# Nanobody substitutions against a HepT family RNase toxin

The target is the HepT family RNase toxin of a type VII toxin-antitoxin system from Marinimicrobium.

Target sequence: MRLELYLQETATQAEKHRRLLKSAATRLENGSLSELEQQGVLHSLQVIIENAIGKARHLLKANNQTVPVSAYDVITAATENNILPKDQSSEWAAVIGLRNRIVHDYLNVDFAVIEGLMKEKRYSLVLDFLTKKETA

Starting nanobody, numbered sequentially: QVQLQESGGGLVQPGGSLRLSCAASGTGVFSFLLGWYRQAPGKERELVASISFGGSTKYAESVEGRFTISRDNVKNTLYLQMNSLKPEDTAMYYCRDLLWDSWGQGTQVTVSS

Backbone model:
Amino acid sequence: MRLELYLQETATQAEKHRRLLKSAATRLENGSLSELEQQGVLHSLQVIIENAIGKARHLLKANNQTVPVSAYDVITAATENNILPKDQSSEWAAVIGLRNRIVHDYLNVDFAVIEGLMKEKRYSLVLDFLTKKETA
Amino acid sequence: QVQLQESGGGLVQPGGSLRLSCAASGTGVFSFLLGWYRQAPGKERELVASISFGGSTKYAESVEGRFTISRDNVKNTLYLQMNSLKPEDTAMYYCRDLLWDSWGQGTQVTVSS
């Protein structure tokens, strides 16, 4: 797939997840989520984080950079190459940790923790990167 | 996987102060939600304070106004400033990453005359 088409599709999928996550965050302000809605939130969070790692990998490759194996190292390289803002490095590390927790043991994730990050809109950093128009 | 190490506990007189620290090490970093818990002899472990990545805090009623939780997201360190200590604050204090359900080994705080 050409890079431009990949980026367009990635941004389109990100806007779908933005709508879903915003709706869930609004429901949390006024109540709670059903078990089904909770699983939808976990799924959307996993997908957008995985897609962000993938986007960063593609941009590093397009910029003739070594593409690291680990997700943490990909994010580090992306900040060093101005693909991601340097002042977001610690937040991106927490984002990777969230995805790793969801993937490894979603049944034991305390959803109250997820509710907190939803209320603070911590998913917005990921969606903003996915929808950012790239000028490289 | 976050490895957690508490420090700063000790023996202090009533009315005194202590500052607890918790460092994250290894390949992980602190998650979006962190907390301090304590366990007095013969009691269940209880939440003392929690703090989000953005700095939103929650305190147990028994410590509100006396304890302050803070975090340094760059240094990957969690703190608990404990002022106006009382004998009832005597407990083993644990830091916890609530996302990973990870606990440190604990640091003892003893408040006695």

All structures and binding outcomes are computational estimates, and none has been measured.

## Round 1. F53W/R96K

F53W/R96K is a predicted improvement on the starting design and becomes the reference, the best design so far. In CDR2, phenylalanine rests against target S90 and E91, whereas the larger tryptophan also reaches A94 and R122. CDR3 position 96 makes no stable contact as either residue, but binder D101 gains a salt bridge to target R101. The broader ring plausibly helps, although neither substitution is tested alone.

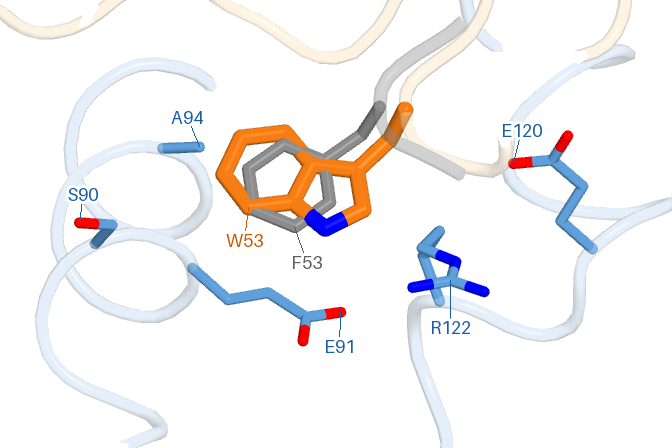
F53W, with the old side chain gray, the new one orange, and target S90, E91, A94, E120 and R122 blue. Only one of the repeated predictions is pictured each time, with dashes for its possible hydrogen bonds; a bond that most other predictions lack is treated as absent in the text.

## Round 2. S52D

S52D is predicted to impair binding severely and is discarded. The CDR2 serine hydrogen-bonds to target E120, whereas the variant has no reliable pose. Aspartate would place one carboxylate beside another, so repulsion is a likely cause.

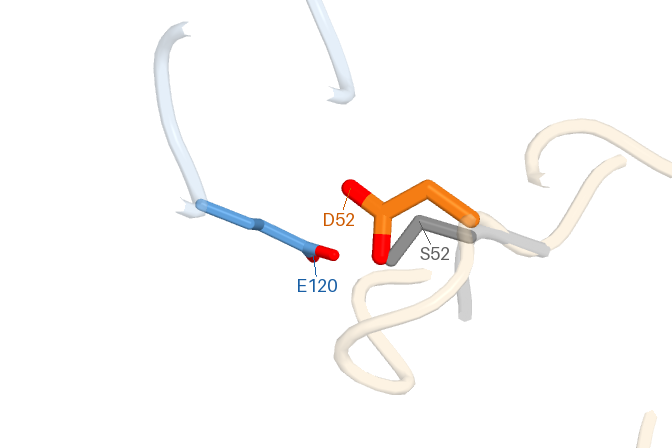
S52D beside target E120, overlaid on the reference pose.

## Round 3. W53M

Once W53M is introduced, the modelled interaction weakens sharply, and tryptophan stays. The variant cannot be placed confidently. Methionine is hydrophobic but narrow and flexible, and probably cannot replace a flat ring spanning target S90, E91, A94 and R122.

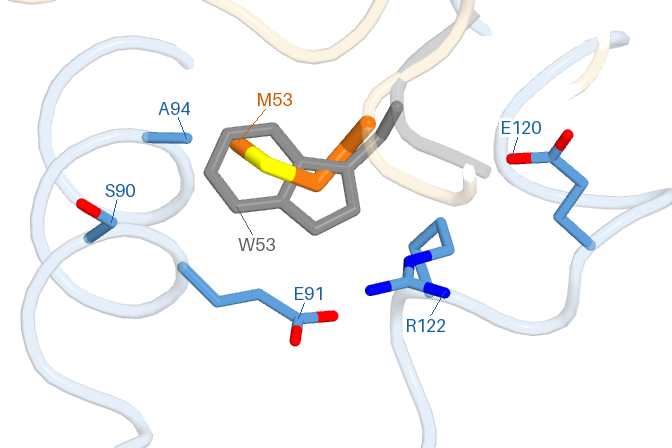
W53M with target S90, E91, A94, E120 and R122.

## Round 4. G54Y

After G54Y, the binder is expected to hold the target far more loosely than the reference, which stands. The backbone of this CDR2 glycine hydrogen-bonds to target E120, and no dependable pose emerges with tyrosine. A side chain may crowd that close approach or disfavor the loop's conformation.

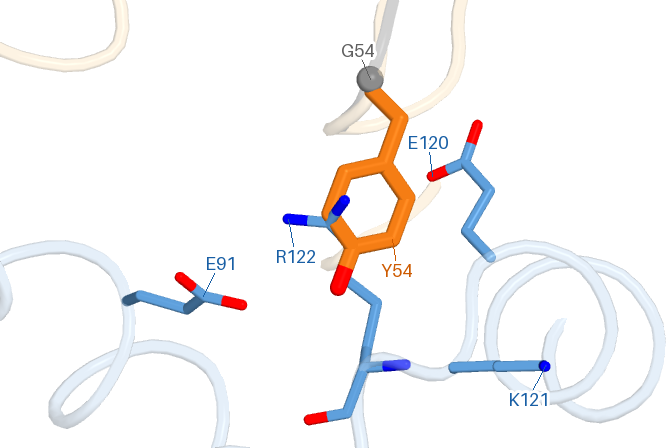
G54Y overlaid on the reference pose, with target E91, E120, K121 and R122.

## Round 5. W53E

Next to the reference, the W53E variant is predicted to bind far worse and is rejected. Its placement is uncertain. Glutamate gives up the aromatic surface and brings negative charge near target E91, and either could contribute.

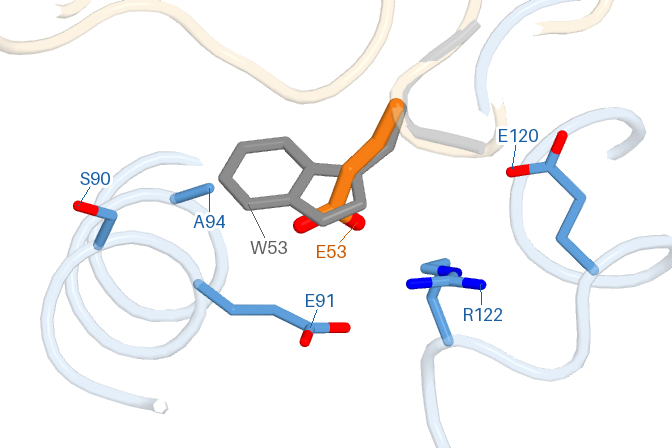
W53E overlaid on the reference pose, with target S90, E91, A94, E120 and R122.

## Round 6. T27I/W53F

With T27I/W53F, predicted binding falls steeply, and both are dropped. T27 in CDR1 only grazes target Y72 in the reference, and the variant has no convincing pose. Phenylalanine covered less of the target than tryptophan in the starting design, yet supported a pose there, so the smaller ring may not be the whole explanation.

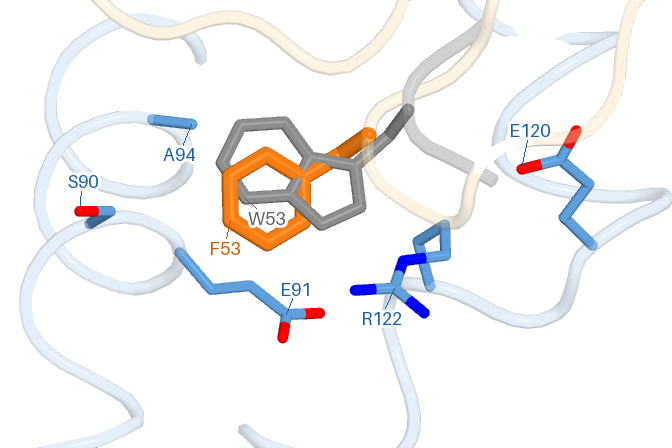
W53F with target S90, E91, A94, E120 and R122.

## Round 7. L34V

L34V is a computed improvement and joins the reference. Neither leucine nor valine at this CDR1 position touches the target consistently, so contacts do not explain the gain. The smaller, branched side chain might alter how the loop is supported.

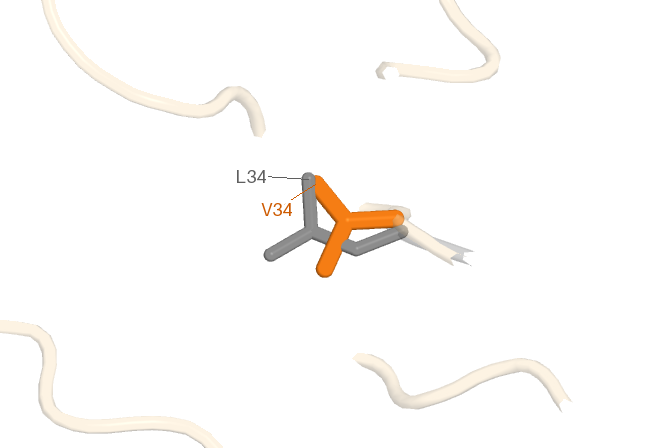
L34V, with no target residue near enough to be drawn.

## Round 8. G28Q/L98Q

G28Q/L98Q improves predicted binding, and both are carried forward. In CDR1, Q28 lies against target Y72, where glycine had no stable contact. Binder T27 now also packs against Y72, F32 against E91, and L33 against A112. CDR3 position 98 only brushes target D110 and V113, before and after. A closer fit of CDR1 may account for the gain, though the two substitutions are not separated.

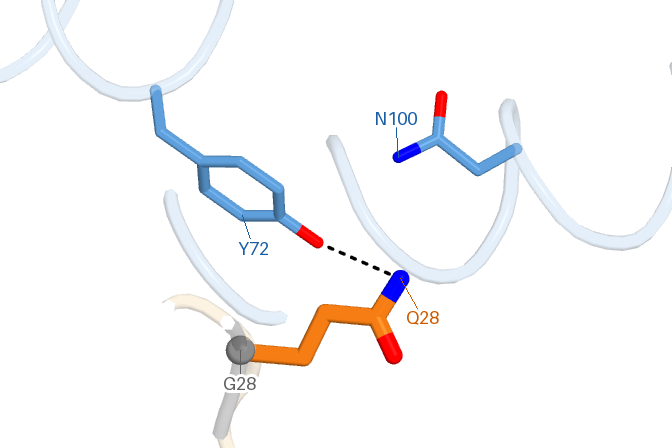
G28Q with target Y72 and N100.

## Round 9. L33R/S56R

Once L33R/S56R is introduced, the predicted interaction weakens greatly, and the reference is retained. L33 in CDR1 covers target A112 and V113, while arginine makes no lasting contact, and binder F32 loses E91. In CDR2, R56 packs against target E120, which serine hardly reached. Losing the hydrophobic contact may outweigh that addition.

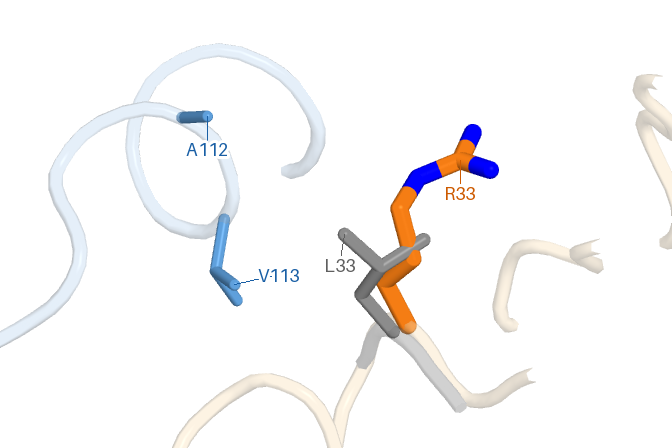
L33R with target A112 and V113.

## Round 10. Q28G/Q98R

After Q28G/Q98R, the binder is predicted to hold on more tightly, and this variant becomes the reference. Binder R98 forms a salt bridge with target D110, which glutamine merely skimmed. The restored G28 only grazes target Y72, and binder F32 loses E91. Since predicted binding improves despite these losses, the charge pair is the likeliest cause, though it is not isolated.

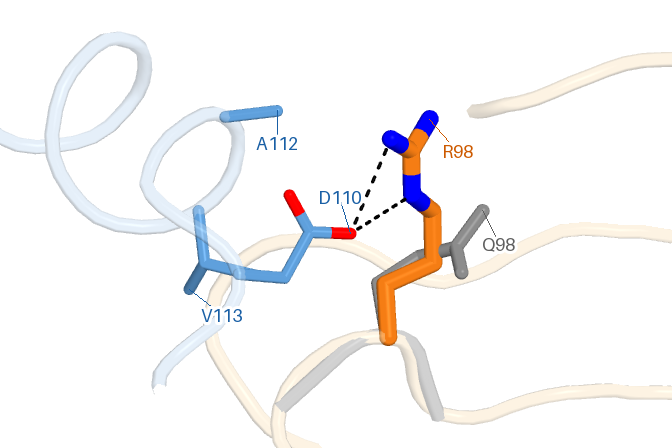
Q98R with target D110, A112 and V113.

## Round 11. L33N/S56F

Next to the reference, the L33N/S56F variant binds far worse in the model and is set aside. Polar N33 keeps target V113 but loses A112, and F56, like serine, scarcely meets E120. The salt bridge from binder R98 to target D110 and the packing of binder T27 on Y72 also disappear. Binder D101 moves away from the like-charged target D105, evidently without compensating.

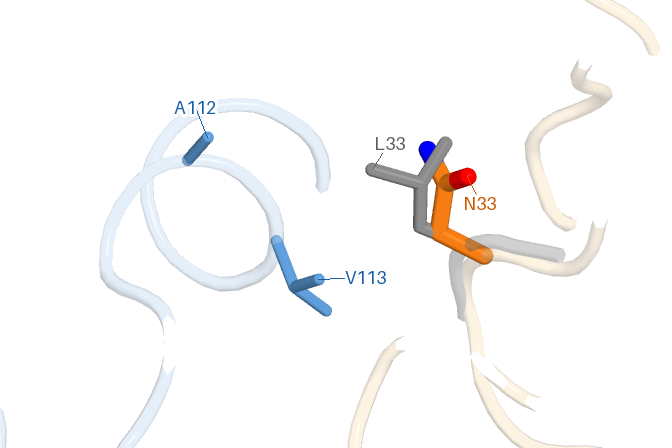
L33N with target A112 and V113.

## Round 12. L33E/L99S

With L33E/L99S, the binder is expected to bind much less avidly, so neither is kept. E33 retains only target V113. In CDR3, S99 preserves the backbone hydrogen bond to target R101 but loses leucine's packing against target L98, R101 and V113. The salt bridge from binder D101 to R101 also breaks. Both substitutions put polar groups on largely nonpolar surface, so either may be responsible.

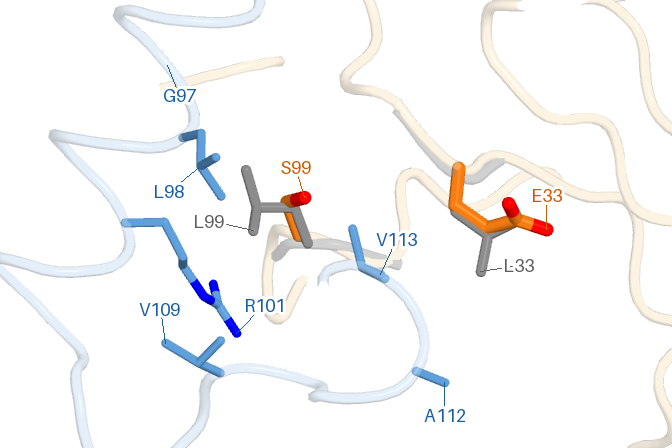
L33E/L99S with target G97, L98, R101, V109, A112 and V113.

## Round 13. S52N/L99A

S52N/L99A is a large predicted regression and is not adopted. Neutral N52 keeps the hydrogen bond to target E120 and adds packing there. A99 retains its backbone bond and target V113, but no longer packs against target L98 or R101. Binder W100 gains contact with G97, while T27 loses Y72, and D101 leaves both R101 and D105. The shortened side chain at 99 seems the more probable cause.

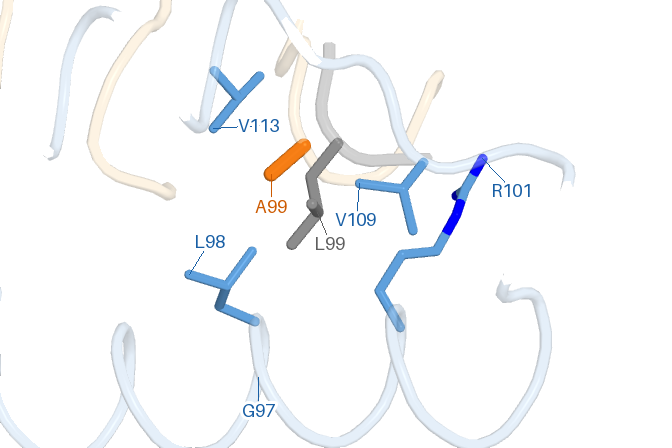
L99A with target G97, L98, R101, V109 and V113.

## Round 14. G28S/L33T

G28S/L33T strongly impairs predicted binding, leaving the reference unchanged. S28 loses glycine's marginal contact with target Y72, and the shorter T33 reaches V113 but not A112. Every replacement of L33 loses A112, suggesting that leucine's length and hydrophobicity matter, although each comes with a second substitution.

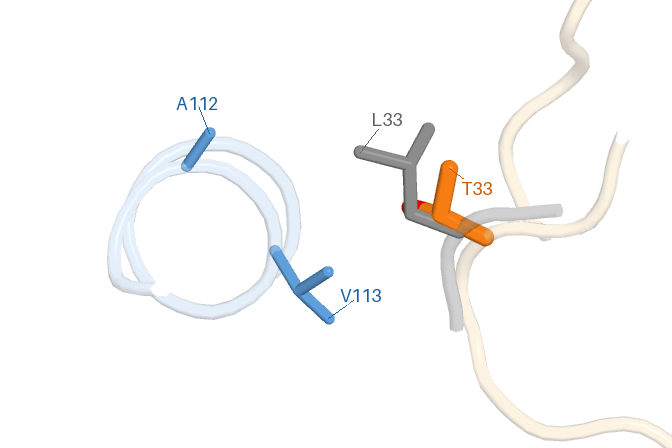
L33T with target A112 and V113.

## Round 15. G54S/L99I

Once G54S/L99I is introduced, the modelled interaction weakens drastically, and the pair is rejected. No trustworthy pose remains. Serine may disturb the backbone approach to target E120, as proposed for tyrosine, or isoleucine's branching may fit poorly against target L98, R101 and V113.

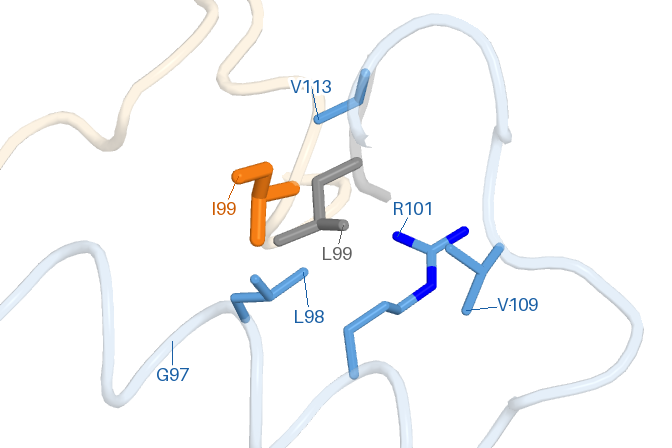
L99I with target G97, L98, R101, V109 and V113.

## What the target wants from a binder

The best design comes from round 10 and carries L34V/F53W/R96K/L98R relative to the start. It has a confidently modelled interface and far better predicted binding.

Final sequence: QVQLQESGGGLVQPGGSLRLSCAASGTGVFSFLVGWYRQAPGKERELVASISWGGSTKYAESVEGRFTISRDNVKNTLYLQMNSLKPEDTAMYYCKDRLWDSWGQGTQVTVSS

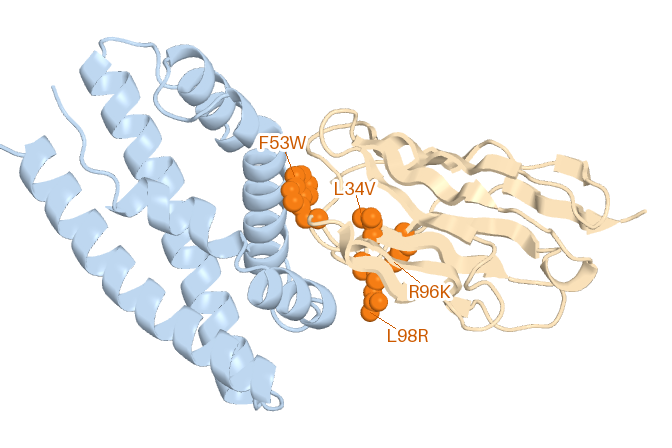
The final complex, with the target pale blue, the binder pale orange, and side chains that differ from the start as orange spheres.

The predictions favor hydrophobic coverage of the target's helices. Binder F32 lies against A94, V95, L98, L117 and R122, and V29 against A93 and A94, although neither is varied. The favored residues elsewhere are leucine at 33 for target A112 and V113, leucine at 99 for target L98, R101 and V113, and tryptophan at 53 for target S90, E91, A94 and R122. Valine is preferred at 34, for reasons that remain unclear.

Polar contacts complete the interface. Target E120 is served by a neutral hydrogen-bonding serine at 52 and the backbone of glycine 54, and target D110 by arginine at 98. Target R101 meets binder W100, D101 and the backbone of L99.

The predictions disfavor acidic residues at 52 or 53, methionine at 53, and side chains at 54. They also argue against polar or smaller replacements for leucines 33 and 99, though that evidence comes entirely from paired substitutions.